The target is a putative ModE-family transcriptional regulator from Desulfococcaceae.

Target sequence: MEKDKPIQWRLRSKIWLEVEGRPVMGEGRMAMLQAIYRHGSIIEASRETGIPYRKMRGAIRDMEKIIGRPLVHAYRGGDDGGGAVLTADALSLIDSFKKFSSDVQKEAGVRL

Starting nanobody, numbered sequentially: EVQLVESGGGLVQAGGSLRLSCVASGINLENSGNAWYRQPPGNERDWVATINKKNTVYADSVKGRFTVSRDNAKNTLYLQMNSLEPEDTATYYCWDVDEVIWGQGTLVTVSS

Folding the sequences together gives this model.
């Protein structure tokens, strides 16, 4: 009976980048950086994603500590008040992670 | 299919001006974040400018000479380049944060 009802498995994967065993970038953190970039503001990115502001700042600080490079410059003042910009290293990290993630998803989909 | 297509490059005398265009298809630029990059001959790709929902930000080397803008009705990103210098000679690329994609580039040559 059970042999006439095969299980339809679908392989899924979750990917992240590490430095010396310490996780730095995954899909969630990429989405966080993309929202910060799109809005030019950590506060507005927090509202859009539903991730608490303190949690976003903590995640950014953690990534920067592990990689030894700044990823987000937050500033105060200006015509619209404070804001945030991503560094060139942050944009490069998004670009690289997207490419790696896409390549792995293709392999997972076609393998077997 | 998502595409970014740059145009408007060419040969220009030092002190001159050019306007580059980046037409997007398959995505809506209005709610995204975009950047211009440039790759001088024999060098790596350098960040030039960013535009997002909140503001525009420029590399120090182009600040005051270049202006980035978007025309949402035409789904087009622009880079107005004034007071061009030979050091501005490069292939210029547009980039989108949400799809993490590049255009094919448009060559700008500034002769002295």
């Amino acid at each position: 009976m059970e042999k006439d009802k095969p299980i339809q498995w679908r392989l899924r994967s979750k990917i992240w980048l590490e430095v010396e065993g310490r996780p730095v970038m995954g899909e969630g953190r990429m989405a966080m950086l993309q929202a910060i970039y799109r809005h030019g503001s950590i506060i507005e990115a927090s509202r859009e994603t539903g991730i608490p502001y303190r949690k976003m700042r903590g995640a950014i600080r953690d990534m920067e500590k592990i990689i030894g490079r700044p990823l987000v410059h937050a500033y105060r003042g200006g015509d619209d008040g404070g804001g945030a910009v991503l560094t060139a290293d942050a944009l490069s990290l998004i670009d690289s992670f997207k490419k790696f993630s896409s390549d792995v998803q293709k392999e997972a989909g076609v393998r077997l | 299919e998502v595409q970014l297509v740059e145009s408007g490059g060419g040969l220009v005398q030092a002190g001159g001006s050019l306007r580059l265009s980046c037409v997007a298809s398959g995505i809506n630029l209005e709610n995204s974040g975009n950047a211009w990059y440039r790759q001088p001959p024999g060098n790596e790709r350098d960040w030039v400018a960013t535009i997002n929902k909140k503001n525009t930000v420029y590399a120090d080397s182009v600040k005051g000479r270049f202006t980035v803008s978007r025309d949402n009705a035409k789904n087009t990103l622009y880079l107005q380049m004034n007071s061009l210098e030979p050091e501005d000679t490069a292939t210029y690329y547009c980039w989108d944060v949400d799809e993490v994609i590049w255009g094919q580039g448009t060559l700008v040559t500034v002769s002295s």

All structures and binding effects here are predicted rather than measured, and may be mistaken.

## Design 1: N52L and V97T

Binder N52, in CDR2, hydrogen-bonds to the backbone of target Y37 and rests against target R38. Binder V97, in CDR3, lies against target Q34 and Y37, its backbone bonding to Q34. Modeling suggests that, upon N52L and V97T, the binder loses much of its affinity. No reliable complex emerges. Leucine cannot supply asparagine's side-chain bond, and threonine makes a nonpolar contact more polar, so either could be responsible.

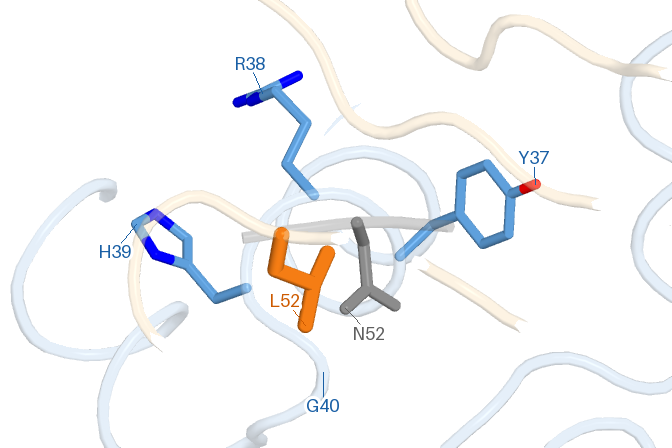
N52L near target Y37 and R38, with the old side chain gray, the new one orange and target residues blue. Throughout, dashed lines are the polar contacts of just the one model drawn; the description keeps to bonds found in a majority of the models.

## Design 2: W95Y and D98S

In CDR3, W95 lies against target Y37 and L91, while D98 forms a salt bridge with target R38. With W95Y and D98S in place, the binder is predicted to underperform the baseline. Tyrosine keeps only L91, serine merely grazes target Q34 and R38, and binder T50 loses its hydrogen bond to target Y37. Both smaller side chains probably leave the interface looser.

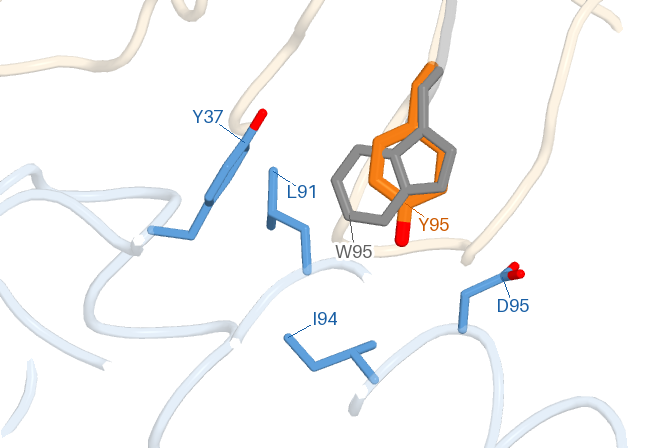
W95Y with target Y37, L91, I94 and D95.

## Design 3: N34P and V100G

Binder N34, in CDR1, bonds through its backbone to target Y37, and V100, in CDR3, nestles against target I94, D95 and K98. The predicted effect of N34P and V100G is to weaken binding sharply. The binder has no dependable placement. Proline lacks a backbone NH and glycine removes the packing side chain, so both are plausible causes.

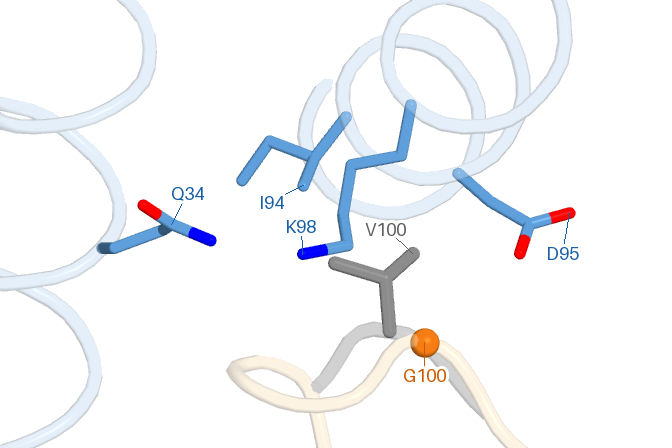
V100G with target I94, D95 and K98.

## Design 4: K53E and N55F

In CDR2, K53 lies along target R38 and H39, with a backbone-to-backbone bond to R38, while N55 hydrogen-bonds to target Y75. Modeling suggests that, upon K53E and N55F, the binder gains affinity. Glutamate keeps the backbone bond and adds a hydrogen bond to H39. Phenylalanine trades the Y75 bond for contact with target G40, A84 and V85, a nonpolar patch that likely suits its ring. The binder's own Y37 leaves target L91. Both replacements enter the baseline.

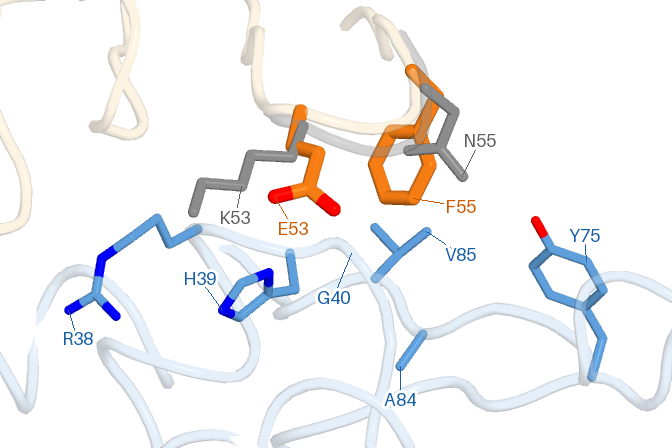
K53E and N55F with target R38, H39, G40, Y75, A84 and V85.

## Design 5: G33D and N52R

Binder G33, in CDR1, only brushes target Y37 and R38, the pair that N52 engages. With G33D and N52R in place, the binder is predicted to fall far below the baseline. Its position on the target is unresolved. Aspartate may not fit where glycine sat, and arginine may crowd or repel target R38.

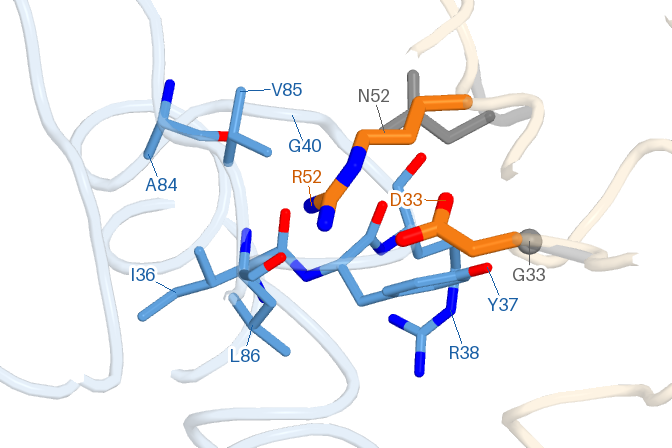
N52R and G33D laid onto the baseline's pose, near target Y37 and R38.

## Design 6: W95L

In the current baseline, W95 covers target Y37, L91 and I94 and hydrogen-bonds to target D95. What W95L does to predicted binding is weaken it greatly. No convincing complex forms. This lone replacement suggests that hydrophobicity is insufficient here: leucine has neither tryptophan's broad ring nor its NH donor.

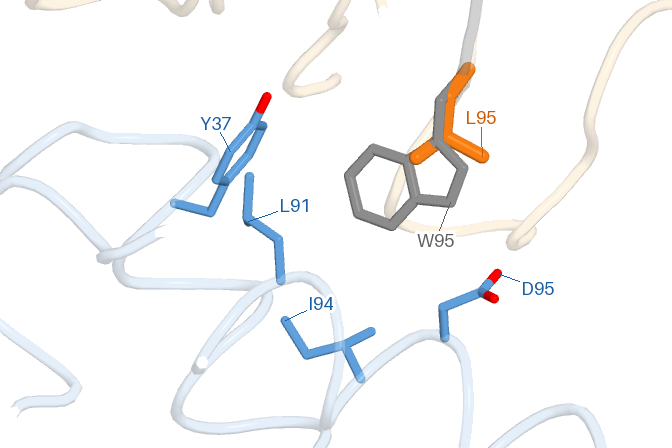
W95L laid onto the baseline's pose, with target Y37, L91, I94 and D95.

## Design 7: G33V and F55M

Binder G33 skims target Y37 and R38, and F55 covers target G40, A84 and V85. Modeling suggests that, upon G33V and F55M, the binder loses considerable affinity. The docking is too uncertain to read contacts. Branched valine could strain CDR1, or flexible methionine could be a poor substitute for a flat ring.

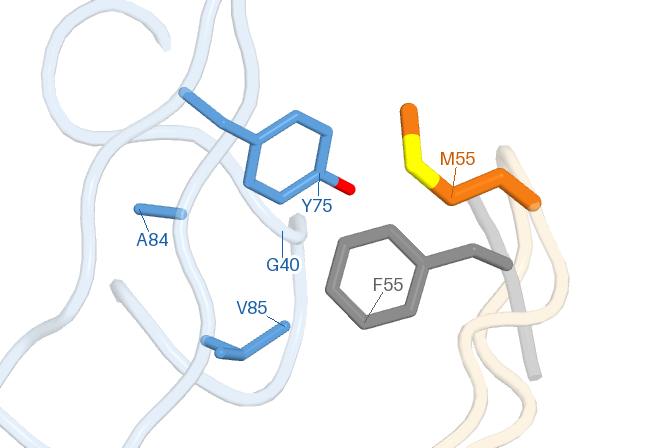
F55M with target G40, Y75, A84 and V85.

## Design 8: N28D and E53K

Binder N28, in CDR1, has no lasting contact with the target, while E53 bonds to target H39 and the backbone of R38. With N28D and E53K in place, the binder is predicted to outperform the baseline. D28 stays off the interface. The restored lysine gives up the H39 bond but again lies along R38, which may help, though the replacements cannot be separated. Both carry forward. Improving without E53 also hints that F55 drove the gain in design 4.

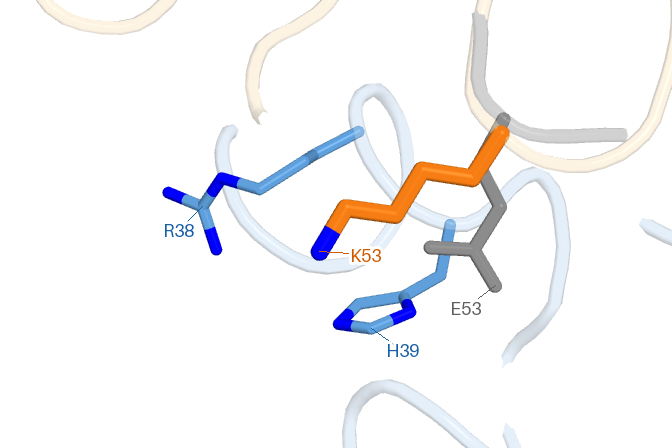
E53K with target R38 and H39.

## Design 9: G33D and V97Y

Binder G33 sits at the edge of target Y37 and R38, and V97 fits against target Q34 and Y37. The computed effect of G33D and V97Y is much weaker binding. No trustworthy arrangement is found. Both add bulk around target Y37, where space is probably limited.

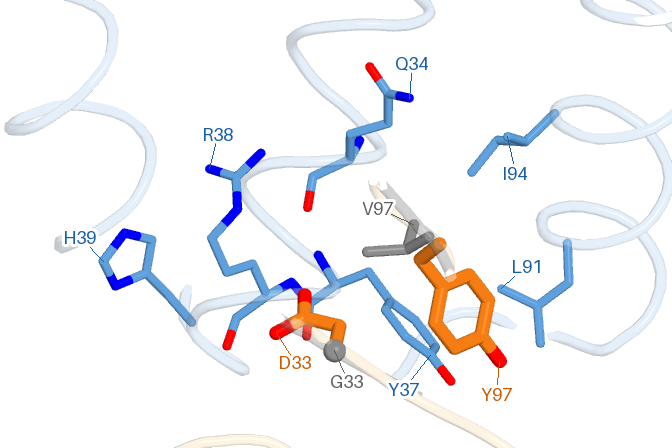
V97Y and G33D laid onto the baseline's pose, with target Q34, Y37 and R38.

## Design 10: D98T

Binder D98 leans on target R38 and pairs with its charge. Modeling suggests that, upon D98T, the binder gains affinity. Threonine hydrogen-bonds to R38, and its backbone now bonds to target Q34. Its branched shape may settle the loop while sparing the cost of stripping water from a charge. T98 joins the baseline.

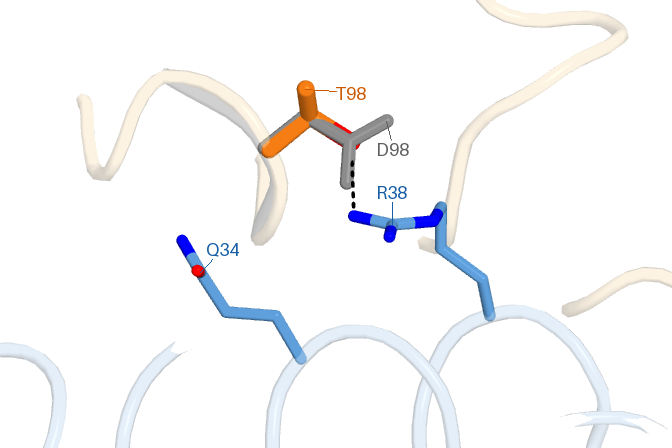
D98T with target Q34 and R38.

## Design 11: S32T and T98E

Binder S32, in CDR1, grazes target R38, while T98 bonds to target Q34 and R38. With S32T and T98E in place, the binder is predicted to trail the baseline badly. T32 makes no steady contact. Glutamate restores a salt bridge to R38 but loses the Q34 bond. That may be a poor trade, although S32T could share the blame.

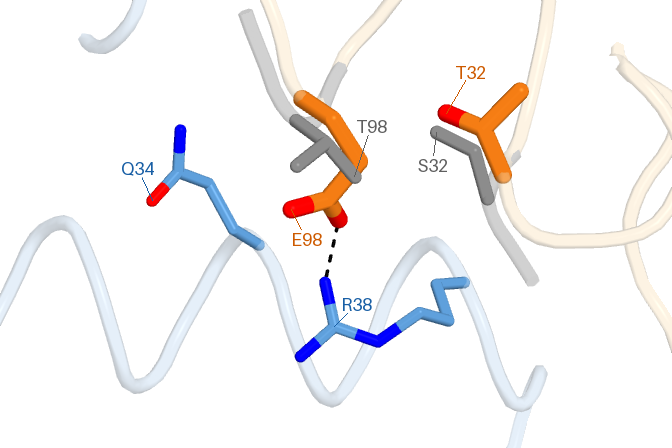
T98E and S32T with target Q34 and R38.

## Design 12: N34R

Binder N34 meets target Y37 through a backbone hydrogen bond. What N34R does to modeled binding is weaken it severely. That bond survives, but binder E99 loses its backbone bond to target K98. The long arginine may disturb CDR3, though the contacts do not fully explain so large a drop.

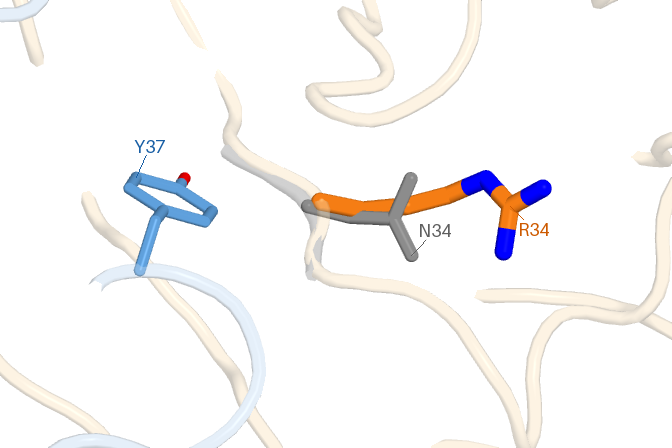
N34R with target Y37.

## Design 13: N31G

Binder N31, in CDR1, has only glancing contact with target R38. Modeling suggests that, upon N31G, the binder roughly retains its affinity. Glycine is equally peripheral, so the side chain probably contributes little. The baseline keeps N31.

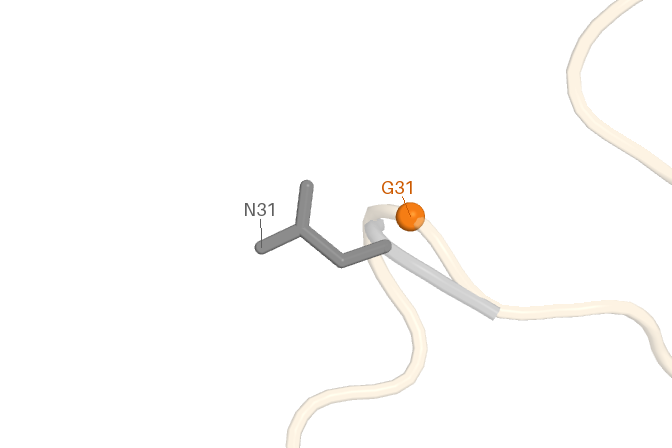
Close-up of N31G, with no target residue near enough to draw.

## Design 14: F55L and E99D

Binder F55 rests on target G40, A84 and V85, and the backbone of E99, in CDR3, bonds to target K98. With F55L and E99D in place, the binder is predicted to underperform the baseline by a wide margin. Aspartate keeps the backbone bond, but leucine leaves the patch for target Y75, and binder K53 no longer lies against target R38. These shifts point to the missing ring without clearing E99D.

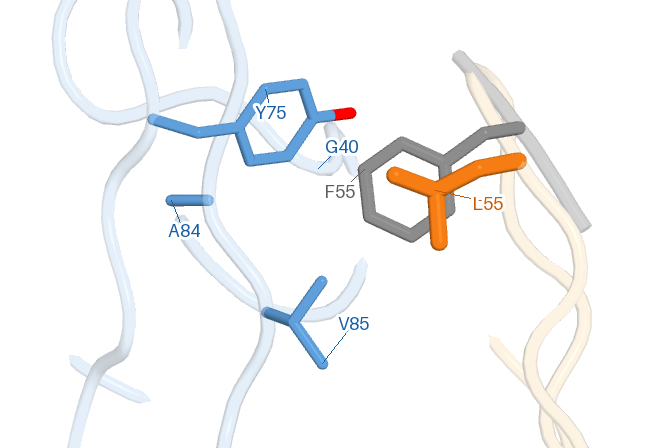
F55L with target G40, Y75, A84 and V85.

## Design 15: G33F and A35L

In CDR1, G33 and A35 both lightly touch target Y37, and G33 also skirts target R38. Together, G33F and A35L are expected to weaken binding drastically. The binder finds no credible position. Light contact need not mean spare room, and these larger side chains may clash with the target or within the nanobody.

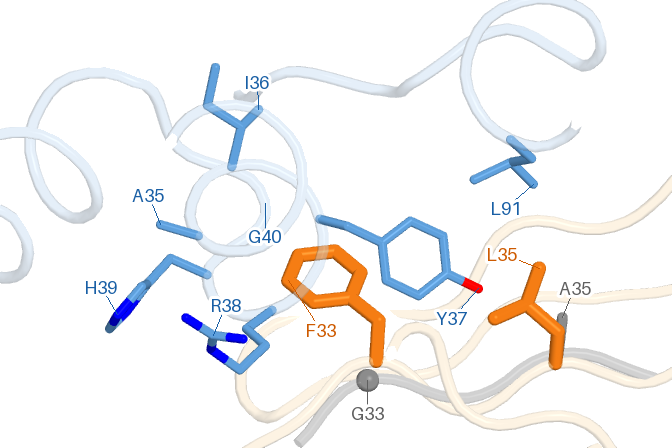
G33F and A35L laid onto the baseline's pose, near target Y37 and R38.

## Design 16: N31H

Binder N31 lies at the fringe of target R38. Modeling suggests that, upon N31H, the binder keeps about the same affinity. Histidine, like glycine, scarcely reaches R38, consistent with a tolerant position. The baseline is unchanged.

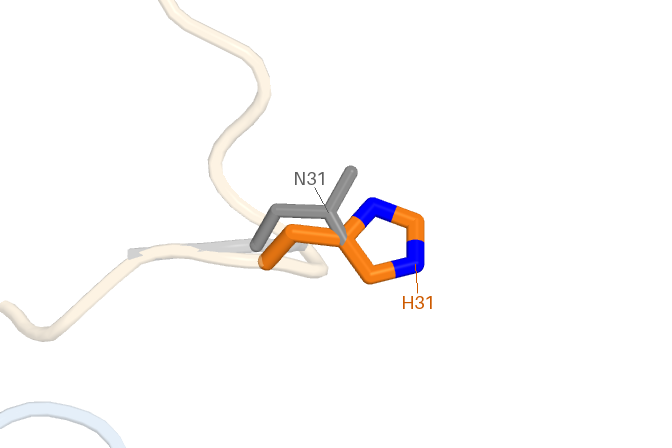
Close-up of N31H, with no target residue within drawing range.

## Design 17: T50I and K53R

In CDR2, T50 touches and hydrogen-bonds to target Y37, while K53 lies along target R38 and H39. With T50I and K53R in place, the binder is predicted to underperform the baseline. Arginine keeps lysine's contacts and adds a bond to H39. Isoleucine still touches Y37 but cannot bond to it, making the lost hydroxyl the likelier cause.

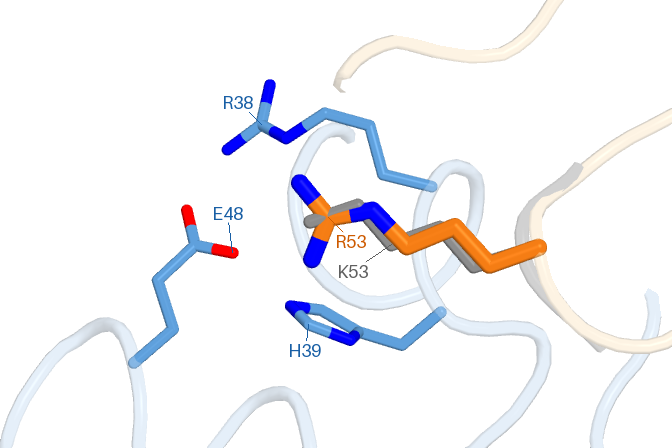
K53R with target R38, H39 and E48.

## What the predictions favor

Design 10 is the best overall. It carries N28D, N55F and D98T, has a confidently modeled interface, and is predicted to bind far better than the starting nanobody.

Final sequence: EVQLVESGGGLVQAGGSLRLSCVASGIDLENSGNAWYRQPPGNERDWVATINKKFTVYADSVKGRFTVSRDNAKNTLYLQMNSLEPEDTATYYCWDVTEVIWGQGTLVTVSS

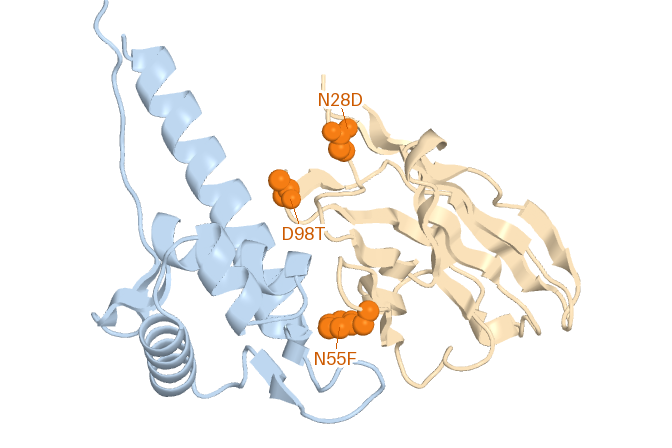
The final complex, with the target pale blue, the binder pale orange and side chains that differ from the start as orange spheres.

The predictions favor a close fit around target Y37 and R38, with hydrogen bonds from binder N34, T50, N52 and the backbone of K53. In CDR3, they favor tryptophan at 95 against target Y37, L91, I94 and D95, and threonine over an acid at 98, bonding to target Q34 and R38. Compact binder valines at 97 and 100 and the contact of W102 with target D95 complete that side. Target G40, A84 and V85 appear to prefer an aromatic ring at binder position 55.

Binder position 31 tolerates change, but W95L and N34R are each predicted to be very costly. On the weaker evidence of paired replacements, avoid enlarging binder G33, A35 or V97, removing the ring at 55, or giving up the polar groups at 50 and 52.